# Designing a minibinder for a GyrI-like protein

The target is a GyrI-like domain-containing protein from Paraburkholderia dinghuensis.

Target sequence: MRGRMAHRGRSGAGGGSAVCRHDSAKKRHRHVRRRTVRVGAIVNRSIPAIRPADCHGDTIMKRSDVKLVNLEPMNLLAVGHVGPYTKIGDAFDTLAQWLGARRVQTSGAKLVGIFYDDPNQVEASKLRASAAIHLPEAPDVTATSPVERIQLRGGAHAMLLHEGPYDDLNAAWTWFYADWLPNSGRQADFAAPSFELYLNTPEEVAPDALRTELYLPLV

Starting binder: RRRRIIIIEVEGGRIIAVVILERRNKAVIILIIEDRNGGYSVVVLLIDFDDDDDDDDYDYDQDIFDFDDEEEAREFFQFNLDIWRLFFPRRRQ

Predicted structure:
Amino acid sequence: MRGRMAHRGRSGAGGGSAVCRHDSAKKRHRHVRRRTVRVGAIVNRSIPAIRPADCHGDTIMKRSDVKLVNLEPMNLLAVGHVGPYTKIGDAFDTLAQWLGARRVQTSGAKLVGIFYDDPNQVEASKLRASAAIHLPEAPDVTATSPVERIQLRGGAHAMLLHEGPYDDLNAAWTWFYADWLPNSGRQADFAAPSFELYLNTPEEVAPDALRTELYLPLV
Amino acid sequence: RRRRIIIIEVEGGRIIAVVILERRNKAVIILIIEDRNGGYSVVVLLIDFDDDDDDDDYDYDQDIFDFDDEEEAREFFQFNLDIWRLFFPRRRQ
């Protein structure tokens, strides 16, 4: 492909990254040789390779799938996200870039999505979330904007293990709050956020084998 | 599933390592460039493929990190690869 020059380095507003601002950090005032990297892409039509799992199209959550747990507090590095929850990937991208630039060790890490607002009550453009990582050993790194240290409280939570594509998580949360919780004899702690702990990744498994723990904090 | 051909042009050097991690509308590319003067750069590209899917029109962000020796560049390359394999991709709803 001929470096279809289509605007190398110039770009629209890719999620949270205004290209003209991506290096406002002072990393560039050395006399380093500039490299020009140009990227061109040809989008070919897709050919379906995988059908959705047929035996998975009807996932039914049951009350016995929810476990009551008592958690230790969890200290995290996180990037805040304001906007539709479906765009939280942009905040995870920012976190990944930040960690990579600083060579932060991530062996044994788990990613966490933290959701502060009810999408049925708050306009999508104003929803608040955090994209976070739990590192088993405290990193010897100073958190700098946009990355912050935050803590999820310990104590009583309800946990639901979800197995399936991330697209189905909204339905699982709806059942968790609208069906399980009212019939559980427990009360949600609305002063603490609910969160998702991702046990594997789309790089490791097909979408129907993704495993996600959903945590609902309880009083 | 979409198939995309990504062409990477490098001035003043040659690519000695590359990994591409691709999902539906995004890609991460990590590469090592050996320049003519014996230095090395690791480039991390984050590409967001445009929603209208025009040929050659896409958003990307890049970070470039320079190194004096190849071993250090390859260690940095591997750190970033491990991180992006963990992070790729996240979304909800």

All structures and binding effects here are computed predictions, not measurements.

## Candidate 1

The binder's loop residues R1 and R2 lie near target S46, strand residue F65 contacts target A101, and helix residue L86 contacts target L111. What does R1K/R2F/F65L/L86V do?

Prediction: Binding is expected to weaken greatly. No reliable pose emerges, so no single mutation can be blamed.

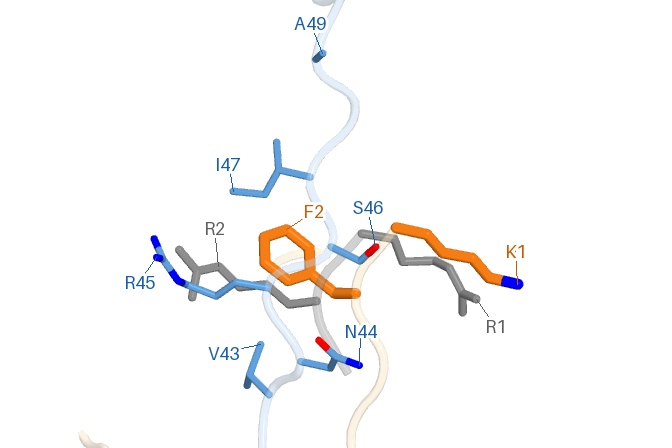
R1K/R2F near target V43 to I47, with old side chains gray, new ones orange and target residues blue. Throughout, dashed lines are the polar contacts of just the one model drawn; the text follows the consensus of the predictions, so the two can differ.

## Candidate 2

Binder loop residue Y58 lies against target V39, G40 and A41, hydrogen-bonding to the V39 backbone. How does Y58P fare?

Prediction: It ranks about level with the start. Proline keeps only the G40 contact and the pose shifts, suggesting that the tyrosine is dispensable.

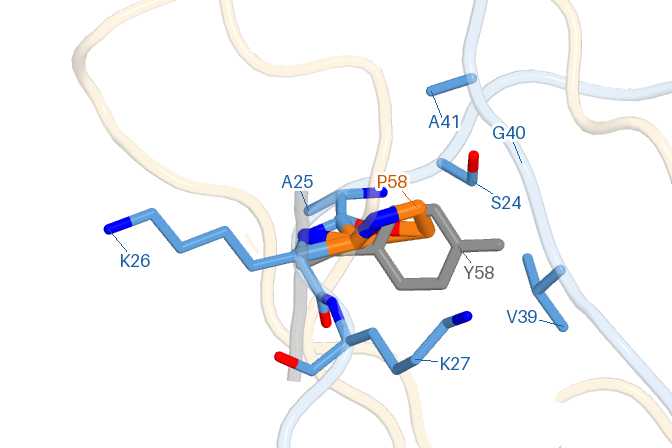
Y58P with target V39, G40 and A41.

## Candidate 3

L46, on a binder strand, rests against target D93. What follows from L46A?

Prediction: Predicted affinity falls. Alanine only grazes target Q97, and the binder moves. It is probably too short to reach the target helix effectively.

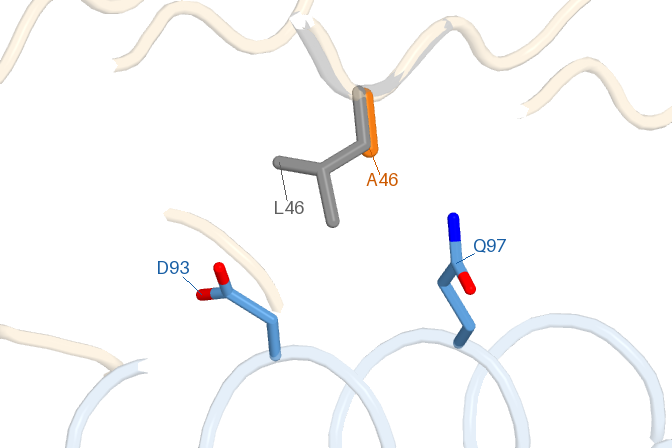
L46A with target D93 and Q97.

## Candidate 4

In the binder's helix, N80 contacts target G100 and R85 skims target T201 and E203. Binder strand residues Y60 and F67 make only glancing contacts. What about Y60W/F67R/N80F/R85I?

Prediction: It ranks far lower, with no trustworthy pose. Phenylalanine might crowd target G100, but that is untested alone.

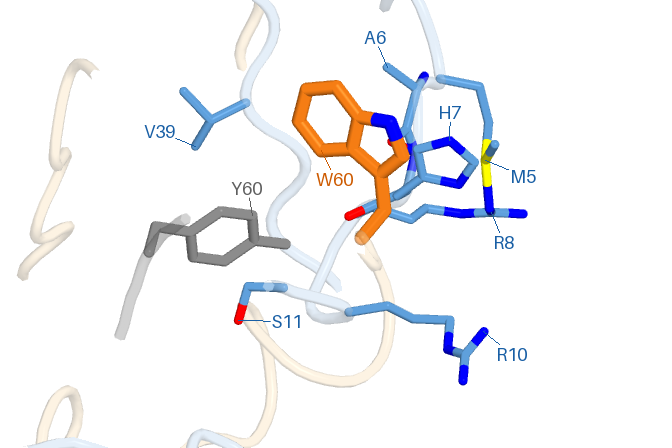
Y60W overlaid on the earlier pose, with target M5 to R8 and V39.

## Candidate 5

On the binder's first strand, R3 and I5 form backbone hydrogen bonds with target N44 and I42. R1 is peripheral, while helix residue W84 covers target D93, A96 and Q97. Does R1L/R3N/I5T/W84Q help or hurt?

Prediction: It is expected to hurt. T5 keeps its backbone bond, but N3 does not, and Q84 hardly meets the target helix. Losing the broad tryptophan surface or the strand pairing could be responsible.

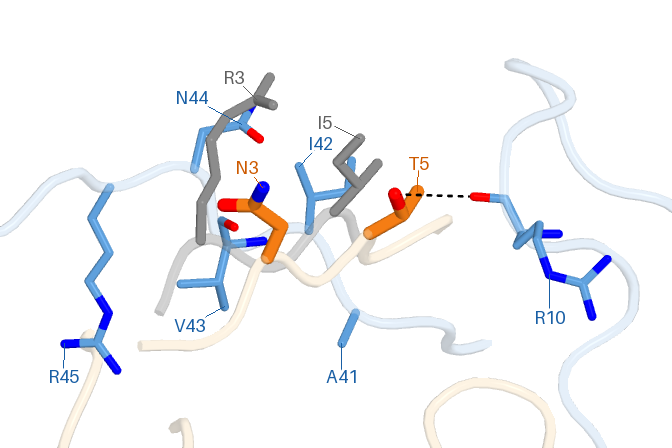
R3N/I5T, the old binder overlaid on the new pose, with target A41 to R45.

## Candidate 6

Binder strand residue K26 forms salt bridges with target D90 and D93. In the binder's tail, R92 bridges to target E196 and contacts target F115. Binder L86 meets target L111, and binder N37 brushes target R33. Where does K26M/N37Q/L86I/R92S rank?

Prediction: It ranks lower. I86 still reaches target L111, but M26 and S92 cannot form salt bridges. Removing positive charge opposite acidic residues is a plausible cause.

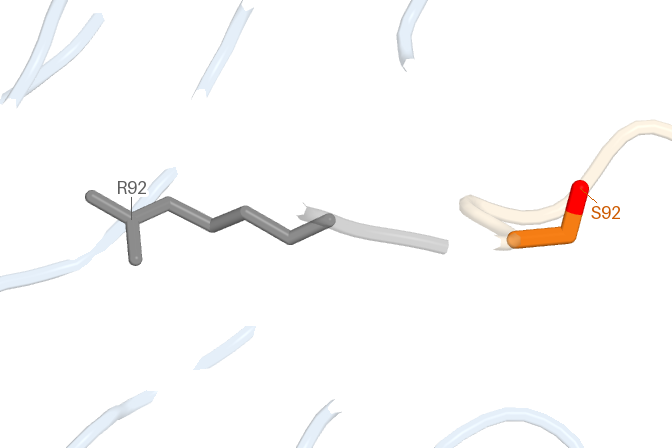
R92S, with the old binder overlaid on the new pose.

## Candidate 7

Binder strand residue I47 only grazes target V39, and binder N37, D56 and F88 are similarly marginal. What comes of N37F/I47Y/D56G/F88M?

Prediction: Predicted affinity holds steady. Y47 lies against target V39 and G40 and hydrogen-bonds to the V39 backbone. Binder D48 moves near target D90, and repulsion may offset the gain.

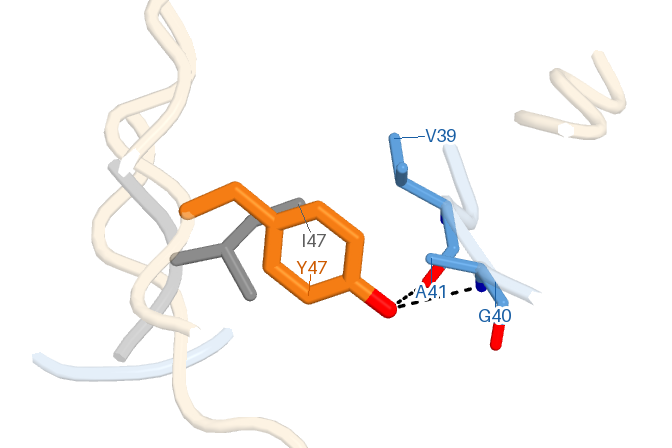
I47Y with target V39, G40 and A41.

## Candidate 8

R1, at the binder's tip, lightly brushes target R45 to A49. What is the effect of R1S?

Prediction: The rank hardly moves. Serine makes no lasting contact, and in the shifted pose binder I7 and E9 lose their backbone bonds to target G40 and R38, apparently at little cost.

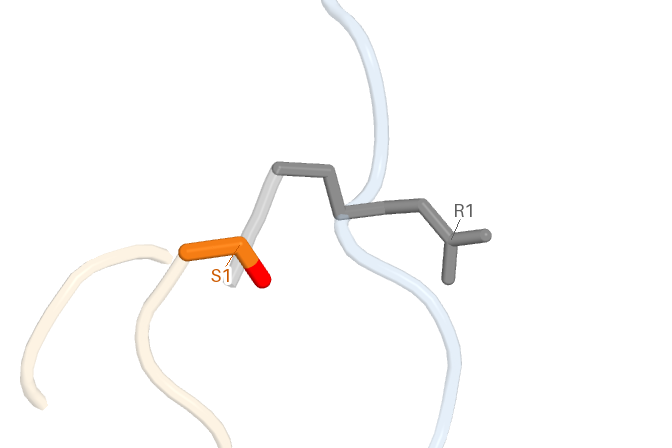
R1S, with the old binder overlaid on the new pose.

## Candidate 9

Binder R3 pairs with the target N44 backbone and binder L86 contacts target L111, while loop residues N37 and D57 have little or no contact. How does R3L/N37D/D57Y/L86V compare?

Prediction: It is predicted to weaken binding. V86 retains its contact and Y57 reaches target R4 to A6, but L3 loses the backbone bond. Fraying at the strand's end may contribute.

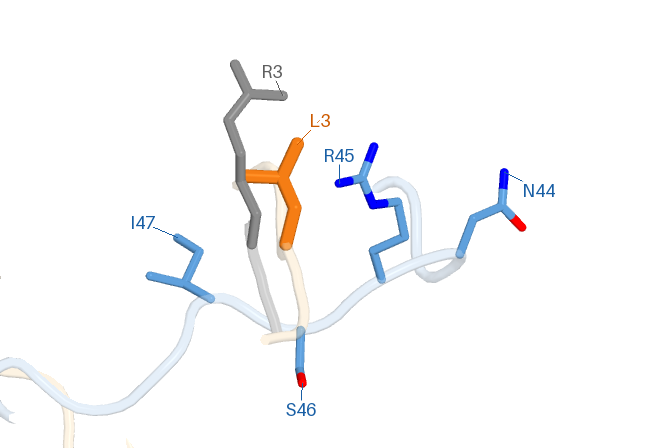
R3L with target N44 to I47.

## Candidate 10

D57 sits in a binder loop without a stable target partner. Does D57E matter?

Prediction: No real change is expected. Glutamate keeps the charge and likewise finds no partner. The starting design remains the current lead.

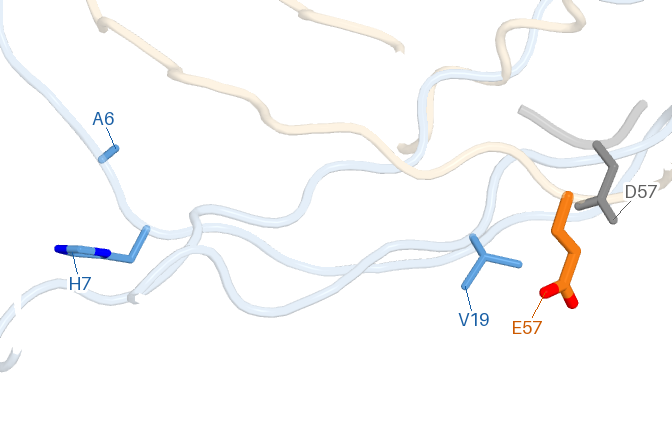
D57E with target A6, H7 and V19.

## Candidate 11

Binder I5 and I7 pair with the backbone of target I42 and G40. Binder L46 contacts target D93, and binder R85 skims target T201 and E203. What does I5R/I7P/L46I/R85Q do?

Prediction: It ranks about the same. R5 and P7 leave the target, consistent with proline lacking a backbone NH. I46 meets target Q97, and binder D63 hydrogen-bonds to it. The contacts do not explain why the lost pairing costs so little.

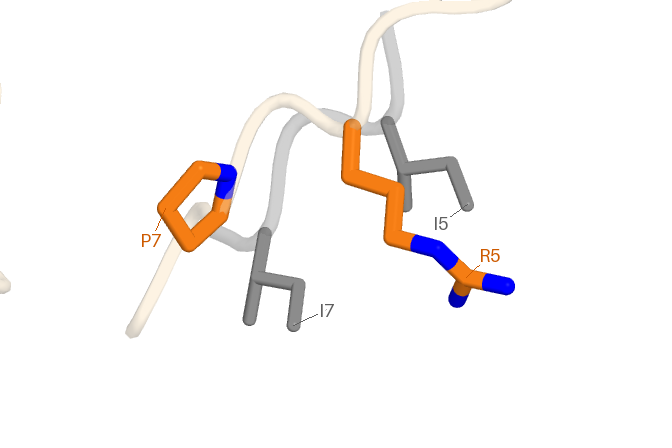
I5R/I7P, with the old binder overlaid on the new pose.

## Candidate 12

Binder I5 and I7 pair with the target strand, and binder strand residue S41 hydrogen-bonds to target R35. Just past the binder's helix, R90 lies against target F92, L111 and Y198. How does I5E/I7F/S41D/R90I fare?

Prediction: It is predicted to strengthen binding and becomes the current lead. E5 and F7 keep the backbone pairing, adding a hydrogen bond to target N44 and packing against target I42, respectively. D41 forms a salt bridge with target R35. I90 keeps the arginine's partners and adds target Y166, a largely nonpolar patch that should suit isoleucine. Any of these could contribute.

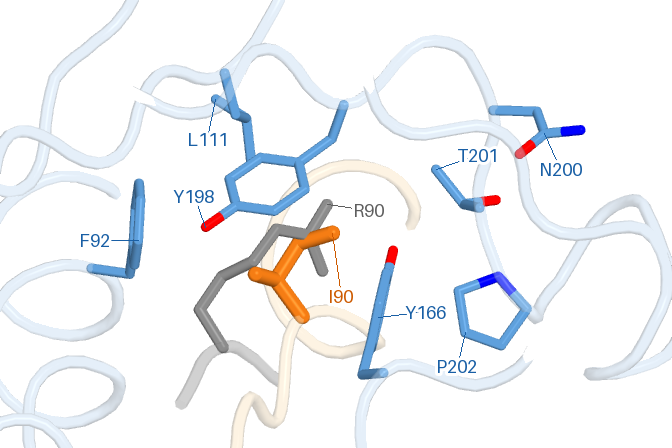
R90I with target F92, L111, Y166 and Y198.

## Candidate 13

In the current lead, strand residue D35 forms a salt bridge with target R35, and Y60 contacts target M5 and the V37 backbone. Binder helix residue F76 covers target G100, A101 and R103, while R1 is peripheral. What about R1L/D35N/Y60E/F76L?

Prediction: Predicted affinity is essentially unchanged. N35 hydrogen-bonds to target R35, L76 keeps only target R103, and L1 and E60 meet target S46 and H7. Small gains and losses may cancel.

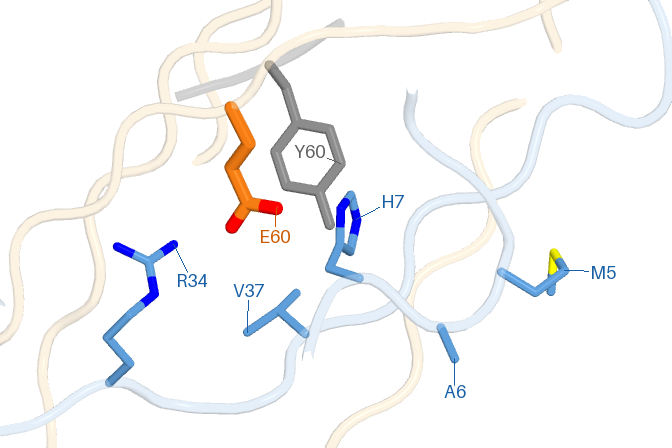
Y60E with target M5, H7 and V37.

## Candidate 14

F79, in the binder's helix, rests on target loop residues R103 and Q105. What follows from F79H?

Prediction: Predicted affinity rises, making this the current lead. Histidine packs against target R103 and V104 and hydrogen-bonds to the V104 backbone. A ring with polar nitrogens probably suits this loop better, since phenylalanine's side chain cannot make that bond.

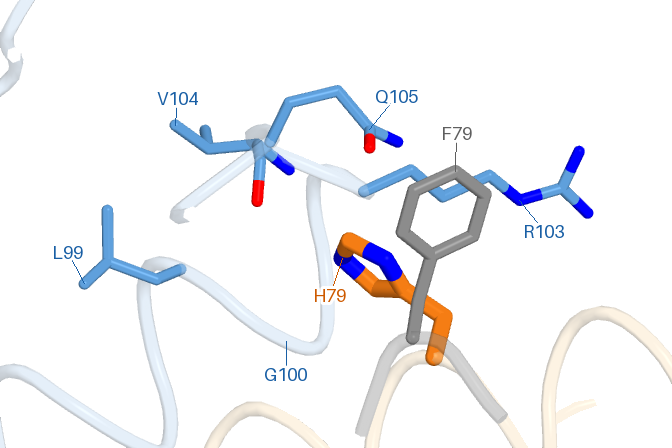
F79H with target R103, V104 and Q105.

## Candidate 15

Binder D35 forms salt bridges with target R33 and R35. What does D35N do alone?

Prediction: It ranks level with the current lead. Asparagine keeps a hydrogen bond to target R35. The charge may be dispensable because binder D41 also faces these arginines.

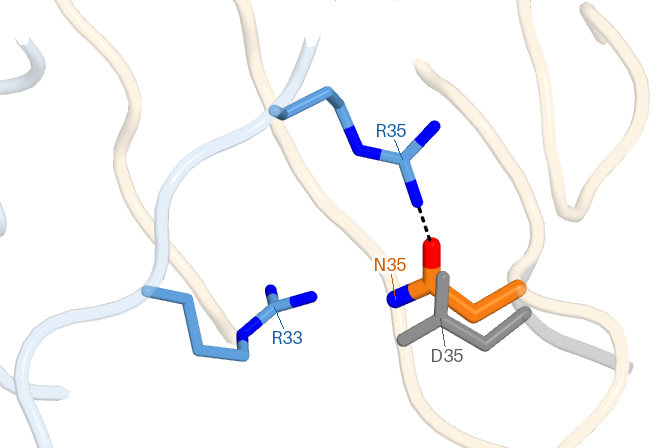
D35N with target R33 and R35.

## Candidate 16

In the current lead, R1 brushes target S46 and I47. How does R1S fare in this background?

Prediction: It is expected to help, and becomes the current lead. Serine scarcely touches the target, but the pose shifts and binder R91 settles against target I88, Y166 and L169. The benefit is probably indirect and depends on context, as the same mutation was neutral in candidate 8.

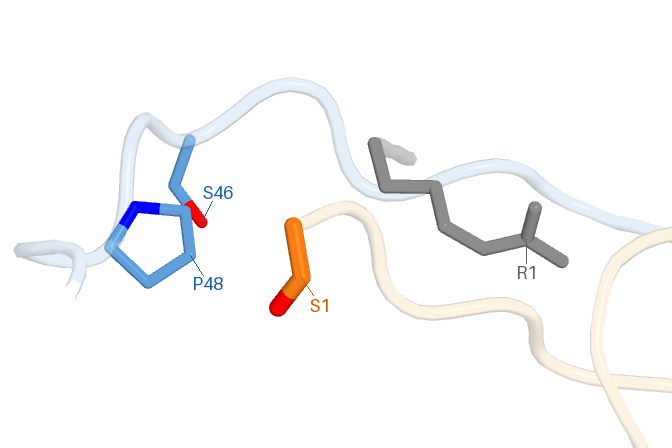
R1S with target S46 and P48.

## Candidate 17

Binder D41 forms salt bridges with target R33 and R35, and helix residue E72 with target R103. Binder W84 covers target D93, A96 and Q97. Binder R91 lies among target I88, Y166, L169 and Y198 and bridges to E196. Where does D41Y/E72Y/W84V/R91W rank?

Prediction: It ranks far lower. Y41 still hydrogen-bonds to target R35, but Y72 moves to target R28, V84 loses contact, and W91 turns toward target G89, F92 and D93. The lost salt bridges and helix packing probably share the blame.

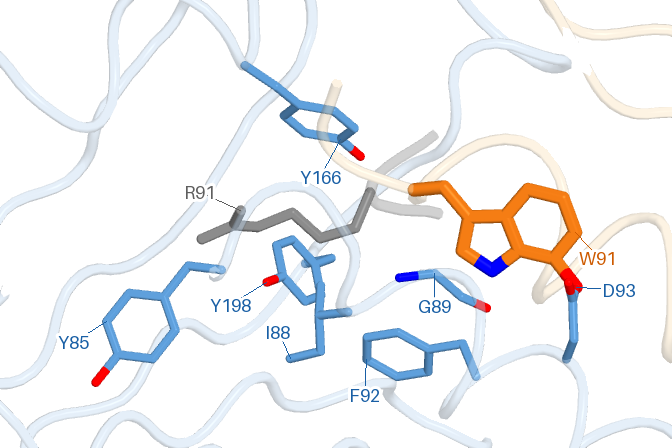
R91W with target I88, G89, F92, D93, Y166 and Y198.

## Candidate 18

Binder R3 pairs with the backbone of target N44. Does R3Q change anything?

Prediction: Binding is expected to stay about the same. Glutamine preserves the backbone bond, which seems to matter more than the charge.

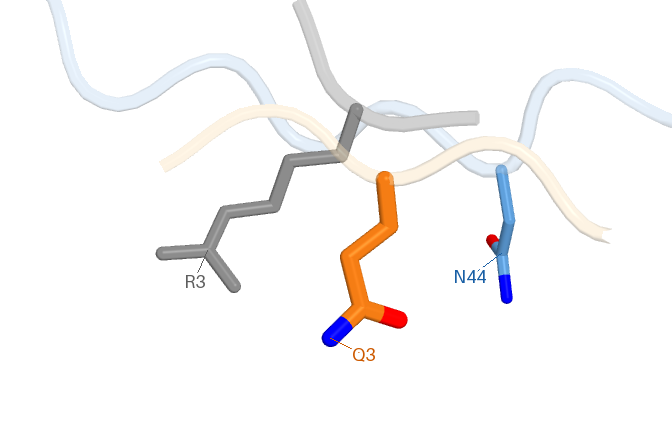
R3Q with target N44.

## What this target wants

The best design is candidate 16, which carries R1S/I5E/I7F/S41D/F79H/R90I and ranks far higher than the start.

Final binder: SRRREIFIEVEGGRIIAVVILERRNKAVIILIIEDRNGGYDVVVLLIDFDDDDDDDDYDYDQDIFDFDDEEEAREFFQHNLDIWRLFFPIRRQ

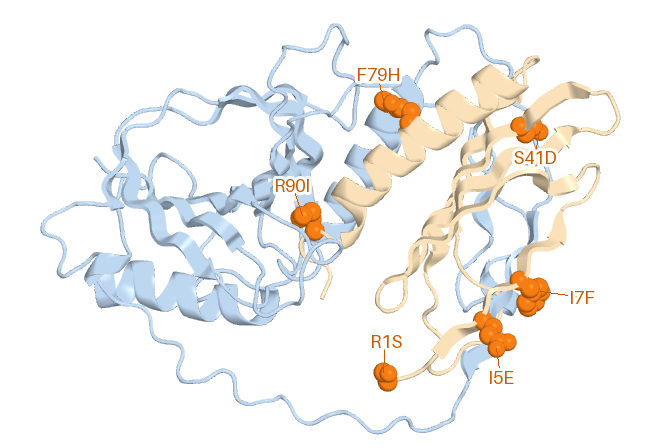
The final complex, with the target pale blue, the binder pale orange and mutated side chains as orange spheres.

The predictions favor a binder strand whose positions 3, 5, 7 and 9 pair with the backbone of target N44, I42, G40 and R38, although some candidates lose part of this pairing without penalty.

They also favor large nonpolar side chains on the target helix. Binder I83 and W84 cover target A96, and binder F87, never mutated, reaches target F92, L95, L99, L111 and I133. Binder I90 extends this patch. At the edge, histidine at binder position 79 gives a predicted gain on its own, probably through its bond to the target backbone.

Around that core, the favored design matches charges: binder D35 and D41 face target R33 and R35, binder E72 faces target R103, binder K26 faces target D90 and D93, and binder R91 reaches target E196. A small serine suits binder position 1 in this background.

The predictions argue against shrinking binder L46 to alanine. Less certainly, because these mutations came in groups, they argue against replacing W84 with smaller residues or removing several salt bridges at once.